Engineer: The target is a GNAT family acetyltransferase from Roseobacteraceae: MLVYNPNLTEILPLFRGLHNFHVCLSPHVYHAEGTDAELLLHLQELRDEGAVIYAIDAGWGLVAYLLAYAEETSGDAFRRAASRMTIDHLYIAPTHRGRGLGHQLIAALEADMRAKGGSHWRVGQDATNVSATEFYVAVGARRRVLFLEKRLYPS
The starting antibody Fv is: VH: QVQLEQSGAEVKKPGSSVKVSCKASGPIENYGAASWVRQAPGQGLEWMGRIYPYRGVTNYAQKFQGRVTFTADKSTATSYMELRSLKSEDTAVYYCARIDREKNSRGLGVWGLGTTVTVSS VL: DIVMTQSPLSLPVIPGEPASISCRSSQSLVNLFGNTFLDWYLQKPGQSPQLLIYLASNRFSGVPDRFSGSGSGTDFTLTISRVEAEDVGVYYCLQSRRNTPWTFGGGTKLEIK

Predicted starting complex, target first:
């Protein structure tokens, strides 16, 4: 069942799972030492800025969520003004993967955007996260910006 | 009782710096991002910027970019504003303000009493 | 930056009468989800500012129901249905749009005739 803006304490276990995944994928960027209280405060700061959450309730608890925020940018001498959504979090519990839940969350975001006049969404993700890249391409996203990194010191 | 306790008044010379503290009383989960607002004598309110200590994000108003640094000590629930290269026009009352999550507001529901900073030659 | 323009600059009022304060922004304060990022604050003489209204129309806890906020887009109004002596002070609007520097209006001084 799709849920809009659930209680953040219900999101916290899924956010811990997402964070643990990032630590495994990119240990030079993420550390595992954040407490649940600190992770909850991180989510609260995102909500303070108006982040919206779409989640899926399996009846006994949330099993997937998408967190996104609206951005309005002013145009300048060469850029158009834009009104877009940025996806900051997308996570499906391992026990519920492969059931189309990610597609359901994206569809919910896109339905709200169409109703409200949003033009596009974007997401950043680690280049080594091939499964996330394949998922976003499957839902119709295209690569637009490539960030390259050169580390000056071995870690 | 005051929910945000600010450090005491300061008298400074031009060219020096000042660091104002703002300590939240009670559980930190009751407060959101810290904003800093100043008010020169006889003038209106001027937003200086804010800090999100748990996202690690800081936003400064353009006027103060390069001269101000916000920091936070999460273990003591204290935020700090440091303003450098002080000028006489920096004479003002400096307020800290935060979102009040206990009252479920999205505005700046909690304000300190202000810290008077006087810059005199 | 988003420019916030308040009017009037000074508002003398007889107690018991209504009052209205205007605030105009140079850009829309509405996001995709219909939230309008406009707050109203009162600074009573000798005091810190206090929040009255957030998200254009939501009364902060403990604020009397004679205060109401309205408007959307770029034009906003704070209304006091019956002014009381304790309402004197300077009223400020604040825009709090995401990813822009926040800006206060210039203030409106409400005073008793």
How does it sit?

Analyst: Heavy-chain CDR-H2 and CDR-H3 meet an acidic target helix running through Glu38, Glu45, Asp48 and Glu49. Light-chain loops cover target Tyr69 to Ser74 and a hydrophobic patch of Val52, Ala70 and Met85. Numbering is sequential along each chain. All structures and outcomes here are computed, not measured.

Engineer: Heavy-chain Ile28 only grazes target Leu41. How do you rate p.Ile28Pro?

Analyst: Beneficial, the prediction says, so it enters the parent sequence. Proline settles against Leu41, perhaps because its ring steadies CDR-H1 beside the helix.

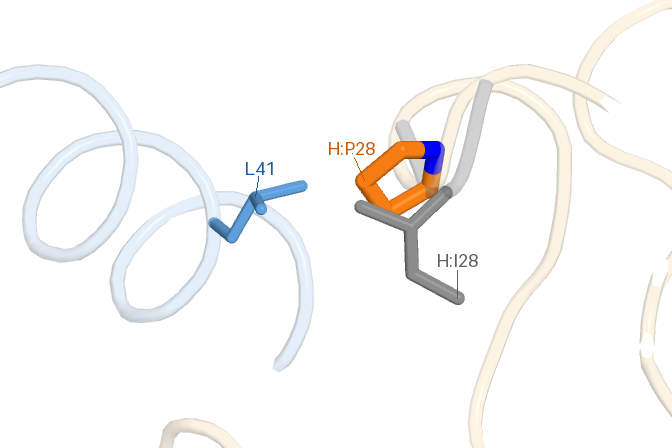
Heavy-chain p.Ile28Pro is shown with the old side chain gray, the new one orange and target Leu41 blue. The close-ups each come from a single predicted structure, whose polar contacts are dashed; the description keeps to bonds found in a majority of the models.

Engineer: Heavy-chain Arg101 lies against target Gln44 and forms a salt bridge with Asp48. What happens with p.Arg101Phe?

Analyst: Predicted binding gets far weaker, and no reliable placement emerges. A neutral ring presumably cannot replace the charge pairing with Asp48.

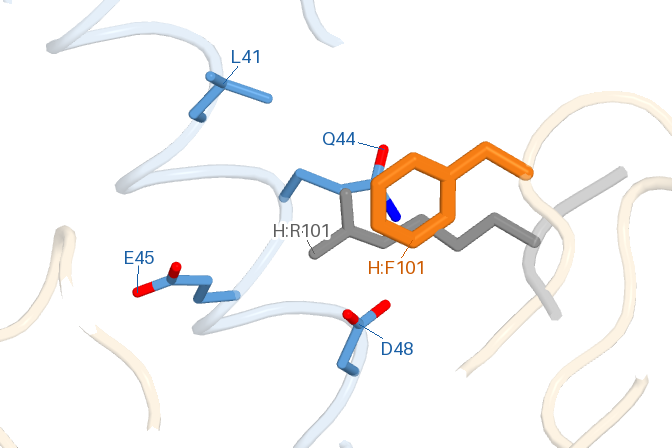
Heavy-chain p.Arg101Phe is shown with target Gln44 and Asp48.

Engineer: True or false: p.Arg101Ala, at that same heavy-chain contact, strengthens binding.

Analyst: False; modelled binding is far weaker. Alanine still touches Gln44, but the salt bridge goes, as do hydrogen bonds elsewhere. With small and large replacements both costly, the missing arginine is a likelier cause than crowding.

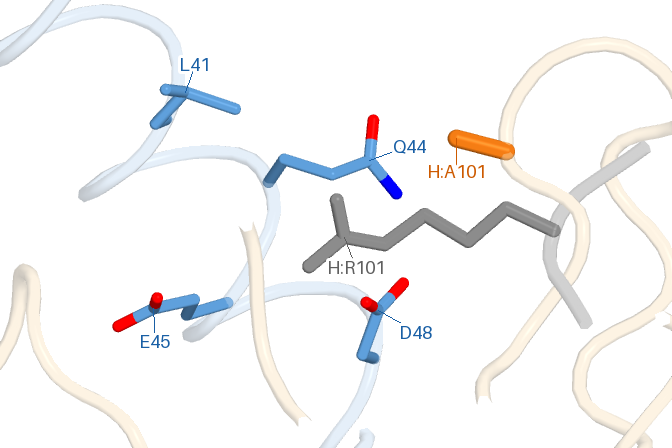
Heavy-chain p.Arg101Ala is shown with target Gln44 and Asp48.

Engineer: Heavy-chain Tyr52 touches target Glu45 and hydrogen-bonds to Glu49, while heavy-chain Ile99 contacts Asp48. Is p.Tyr52Leu + p.Ile99Phe likely to hurt?

Analyst: No, the predicted interaction stays about the same, and neither change is kept. Both replacements preserve the packing, which may suffice, although Glu49 loses that hydrogen bond and its salt bridge with heavy-chain Arg55.

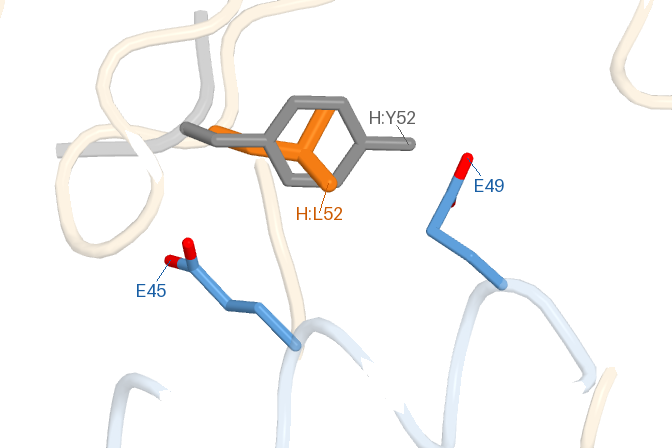
Heavy-chain p.Tyr52Leu is shown with target Glu45 and Glu49.

Engineer: Take heavy-chain p.Arg101Gln + p.Arg106Asn with light-chain p.Gln27His + p.Arg97Leu. The old residues bond to target Asp48, its backbone, Ser74 and the Glu72 backbone, respectively. Gain, loss or wash?

Analyst: A large predicted loss. Gln101 hydrogen-bonds to Asp48 without pairing charges, and the other three largely disengage. New helix contacts from heavy-chain Tyr31 do not compensate. Losing Arg101 could explain it, though this trial cannot separate the changes.

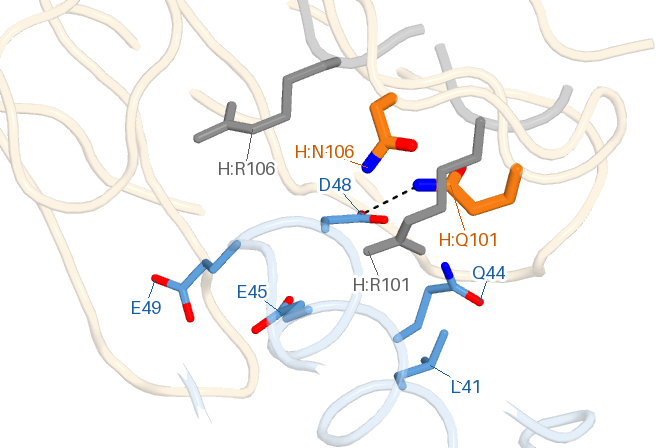
Heavy-chain p.Arg101Gln + p.Arg106Asn is shown with target Gln44, Asp48 and Glu49.

Engineer: Rate heavy-chain p.Tyr52Leu alone, where tyrosine meets target Glu45 and Glu49.

Analyst: Neutral in the prediction, so tyrosine stays. Leucine rests against both glutamates, suggesting that the hydroxyl's hydrogen bond adds little.

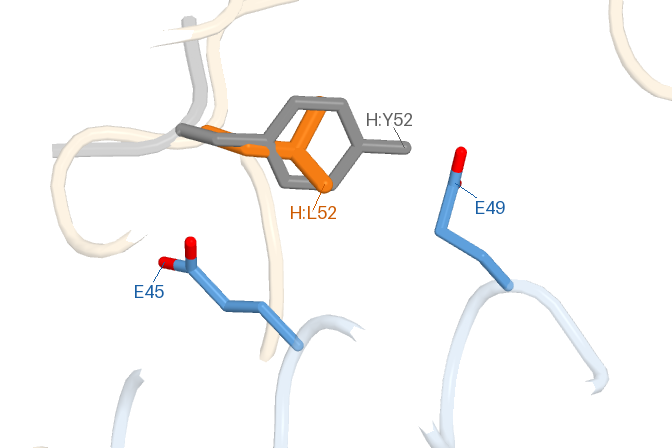
Heavy-chain p.Tyr52Leu is shown with target Glu45 and Glu49.

Engineer: What happens with heavy-chain p.Tyr54Phe + p.Arg55His + p.Arg101His and light-chain p.Leu32Phe? The heavy-chain residues line the target helix from Glu38 to Glu49, and Leu32 contacts target Glu72, Met85, Lys116 and Gly118.

Analyst: Computed binding gets far weaker, with no dependable arrangement to interpret. Mostly uncharged histidine is probably a poor substitute for Arg101, but the other changes may contribute.

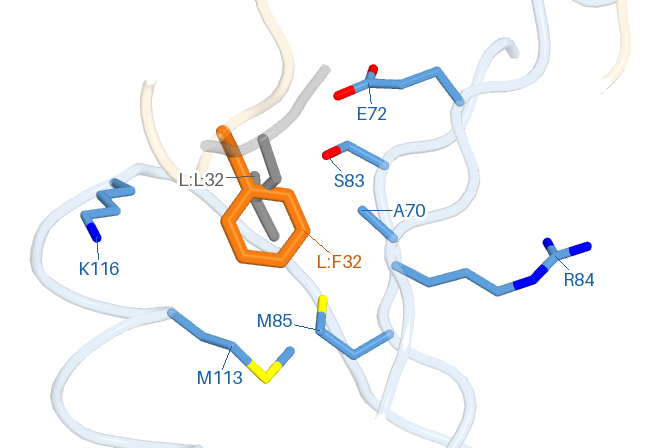
Light-chain p.Leu32Phe is shown with target Glu72, Met85 and Lys116.

Engineer: Heavy-chain Tyr52 and Arg55 both engage target Glu45 and Glu49; light-chain Leu32 and Phe33 share Met85 and Lys116. True or false: heavy-chain p.Tyr52Phe + p.Arg55Leu with light-chain p.Leu32Gln + p.Phe33Trp strengthens binding.

Analyst: False; it is predicted to weaken. Helix packing survives, but both heavy-chain positions lose their polar bonds to Glu49. Gln32 bonds to the target Gly118 backbone, and Trp33 trades target Ala70 for Asp112 and Met113. Polar glutamine may suit the hydrophobic patch poorly, though no single cause is isolated.

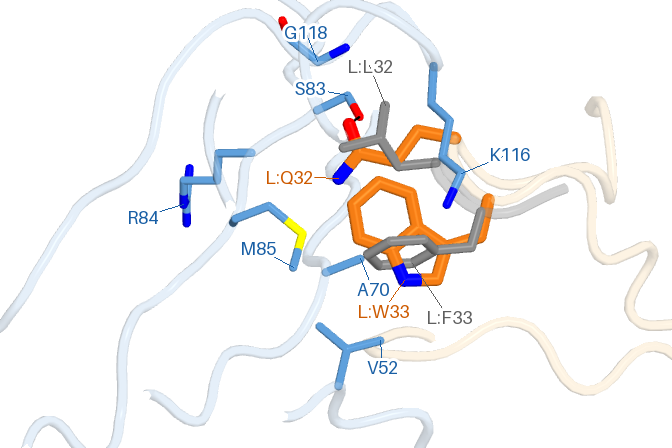
Light-chain p.Leu32Gln + p.Phe33Trp is shown with target Val52, Met85 and Gly118.

Engineer: Would heavy-chain p.Arg50Ser + p.Arg55Tyr + p.Arg106Gln with light-chain p.Phe33Leu hurt? Arg50 and Arg55 pair with target Glu49, Arg106 bonds to the Asp48 backbone, and Phe33 covers the hydrophobic patch.

Analyst: Yes, it is expected to hurt. Both salt bridges vanish and Gln106 only brushes Asp48, while Leu33 still covers the patch. Removing three positive charges facing an acidic helix is a plausible cause.

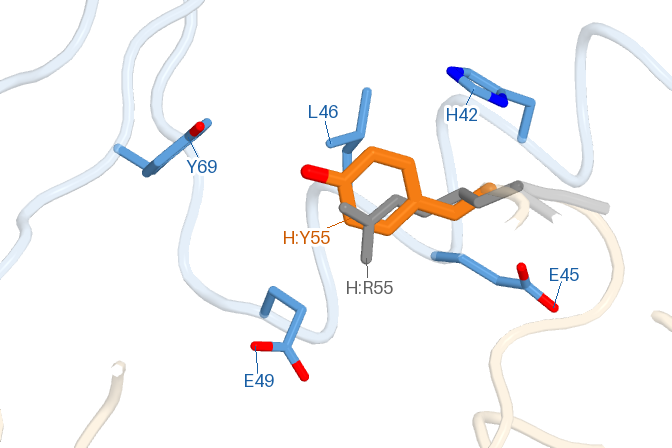
Heavy-chain p.Arg55Tyr is shown with target His42, Glu45 and Glu49.

Engineer: Light-chain Phe33 touches target Val52, Ala70, Met85 and Lys116, while light-chain Phe37 has no lasting contact. Quick check on p.Phe33Ile + p.Phe37Trp: gain, loss or wash?

Analyst: A predicted gain, and both join the parent sequence. Ile33 gives up Lys116 but holds the hydrophobic patch, and Trp37 reaches target Glu49 and Gly50. The larger ring may fill unused space, but the credit belongs to the pair.

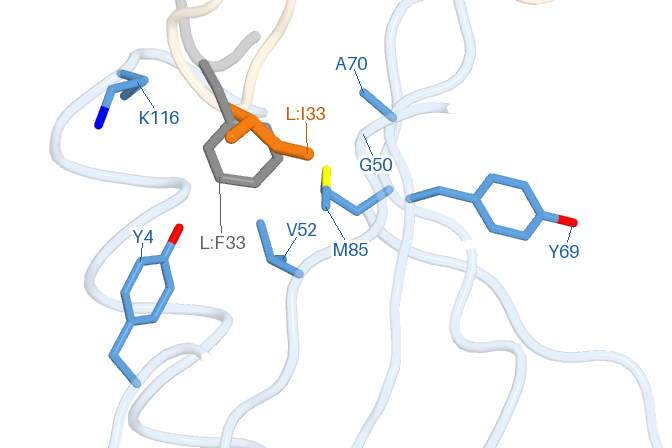
Light-chain p.Phe33Ile is shown with target Val52, Ala70, Met85 and Lys116.

Engineer: Rate heavy-chain p.Pro53Glu with light-chain p.Arg97Ile. The proline skims target Glu45, and the arginine rests on Glu72.

Analyst: Neutral, as modelled, and neither is kept. Glu53 gains a backbone hydrogen bond with Glu45 but brings like charges together, effects that may cancel. Ile97 maintains the Glu72 contact.

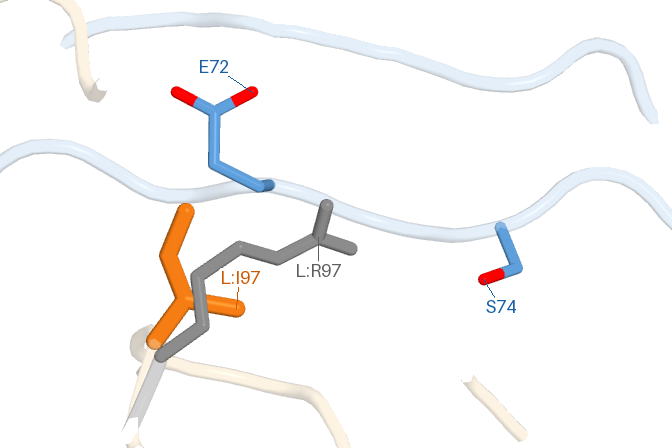
Light-chain p.Arg97Ile is shown with target Glu72 and Ser74.

Engineer: What happens with light-chain p.Arg97Gln alone, at that Glu72 contact?

Analyst: Predicted binding is roughly unchanged, so the parent sequence stands. Glutamine also lies against Glu72, suggesting that this position needs no positive charge. Elsewhere, heavy-chain Lys74 pairs with target Glu38 without evident benefit.

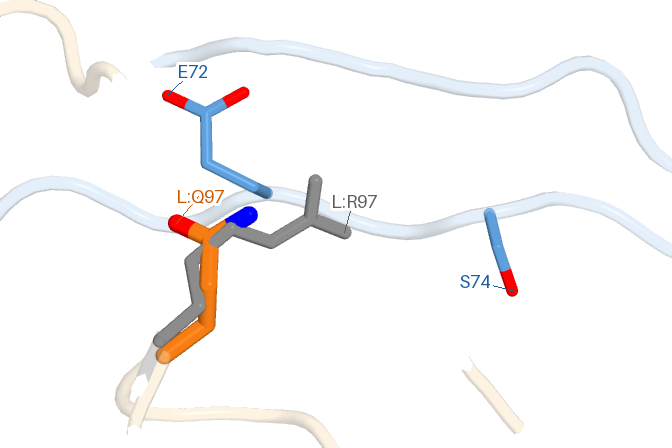
Light-chain p.Arg97Gln is shown with target Glu72 and Ser74.

Engineer: Take heavy-chain p.Ile99Asn with light-chain p.Asn35Asp + p.Arg97Gln + p.Asn99Pro. Ile99 touches target Asp48, Asn35 has no stable partner, Arg97 meets Glu72, and Asn99 meets Glu71. True or false: this strengthens binding.

Analyst: True, predicted binding improves, and all four are carried forward. Light-chain Pro99 contacts target Glu71 and Thr73, Gln97 stays on Glu72, and Asp35 grazes Gly50. Heavy-chain Asn99 leaves Asp48, while heavy-chain Arg101 gains packing there. Proline may stiffen CDR-L3, but its share is unknown; p.Arg97Gln alone is neutral.

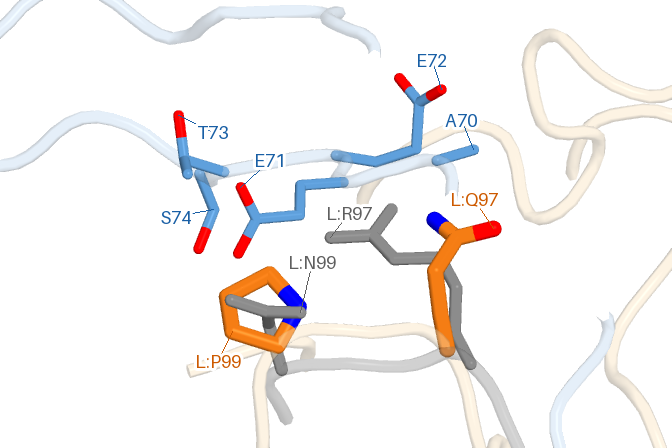
Light-chain p.Asn99Pro + p.Arg97Gln is shown with target Glu71, Glu72 and Thr73.

Engineer: Heavy-chain Glu29 lightly touches target Leu41 and Gln44. Is p.Glu29Thr likely to hurt?

Analyst: No, the computed interaction is about the same, and the change is not adopted. Threonine sits against Leu41, perhaps too peripheral a contact to matter.

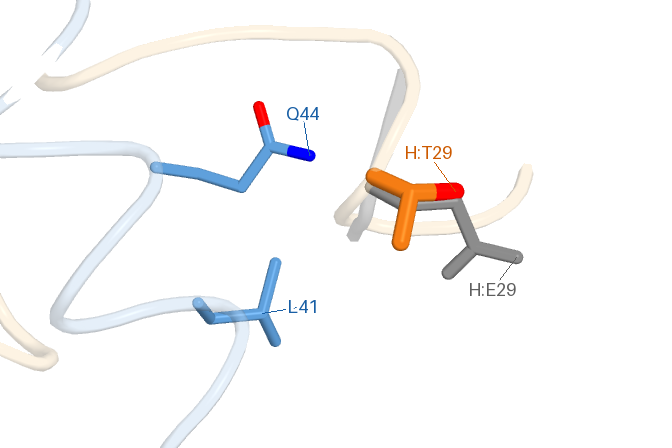
Heavy-chain p.Glu29Thr is shown with target Leu41 and Gln44.

Engineer: Heavy-chain p.Pro28Val + p.Arg50Lys + p.Pro53Val + p.Arg101Ile replaces residues facing target Leu41, Glu49, Glu45 and Asp48, respectively. Gain, loss or wash?

Analyst: A large predicted loss, with no trustworthy placement. That fits the other Arg101 replacements, although the accompanying changes cannot be judged separately.

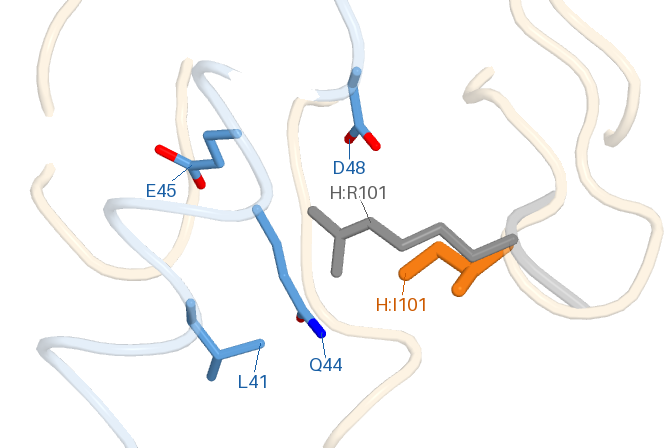
Heavy-chain p.Arg101Ile, laid onto the earlier design's pose, is shown with target Gln44 and Asp48.

Engineer: Light-chain Leu32 nestles against target Arg84, Met85, Lys116 and Gly118, with a backbone hydrogen bond to Glu72. Rate p.Leu32Arg.

Analyst: Harmful, by prediction, so leucine stays. Arginine keeps Glu72 and Gly118 and bonds to target Ser83, but leaves Arg84, Met85 and Lys116. It probably sacrifices hydrophobic packing while bringing positive charge near basic residues.

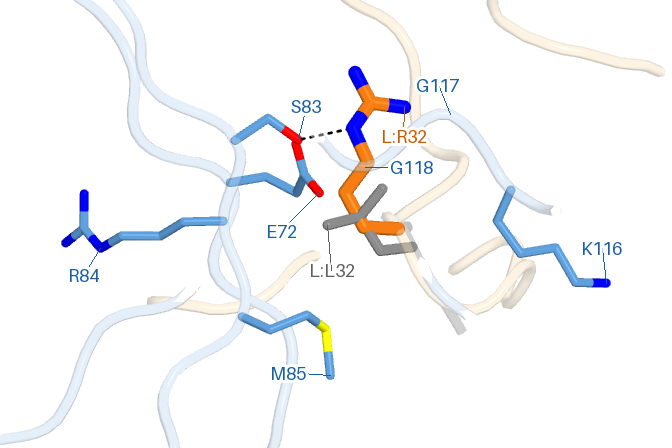
Light-chain p.Leu32Arg is shown with target Ser83, Arg84, Met85 and Lys116.

Engineer: Which design comes out best?

Analyst: The one with heavy-chain p.Ile28Pro + p.Ile99Asn and light-chain p.Phe33Ile + p.Asn35Asp + p.Phe37Trp + p.Arg97Gln + p.Asn99Pro. It is predicted to bind far better than the start, with a confidently modelled interface.
Its sequence is: VH: QVQLEQSGAEVKKPGSSVKVSCKASGPPENYGAASWVRQAPGQGLEWMGRIYPYRGVTNYAQKFQGRVTFTADKSTATSYMELRSLKSEDTAVYYCARNDREKNSRGLGVWGLGTTVTVSS VL: DIVMTQSPLSLPVIPGEPASISCRSSQSLVNLIGDTWLDWYLQKPGQSPQLLIYLASNRFSGVPDRFSGSGSGTDFTLTISRVEAEDVGVYYCLQSQRPTPWTFGGGTKLEIK

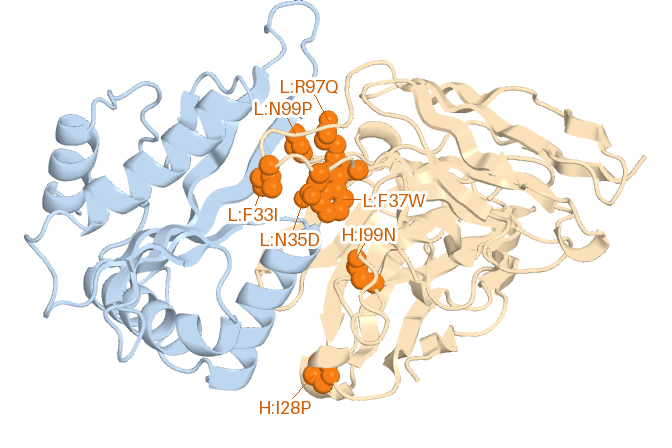
The final complex shows the target in pale blue, the binder in pale orange and the changed side chains as orange spheres.

Engineer: What does this target want from a binder?

Analyst: Above all, the predictions favor arginine at heavy-chain 101, against target Gln44 and Asp48. Along the same helix, heavy-chain Arg50 pairs with Glu49, Tyr54 and Arg55 supply packing and backbone hydrogen bonds, and proline is preferred to isoleucine at 28.

On the light chain, they favor aliphatic Leu32 and Ile33 around target Met85, with Trp37 over Glu49 and Gly50, and Pro99 beside Glu71 and Thr73. The last three choices are supported only in combinations. Heavy-chain 52 and light-chain 97 tolerate replacements that preserve packing.

They argue against replacing heavy-chain Arg101, stripping several arginines from the surface facing the acidic helix, or trading the hydrophobic packing of light-chain Leu32 for a positive charge.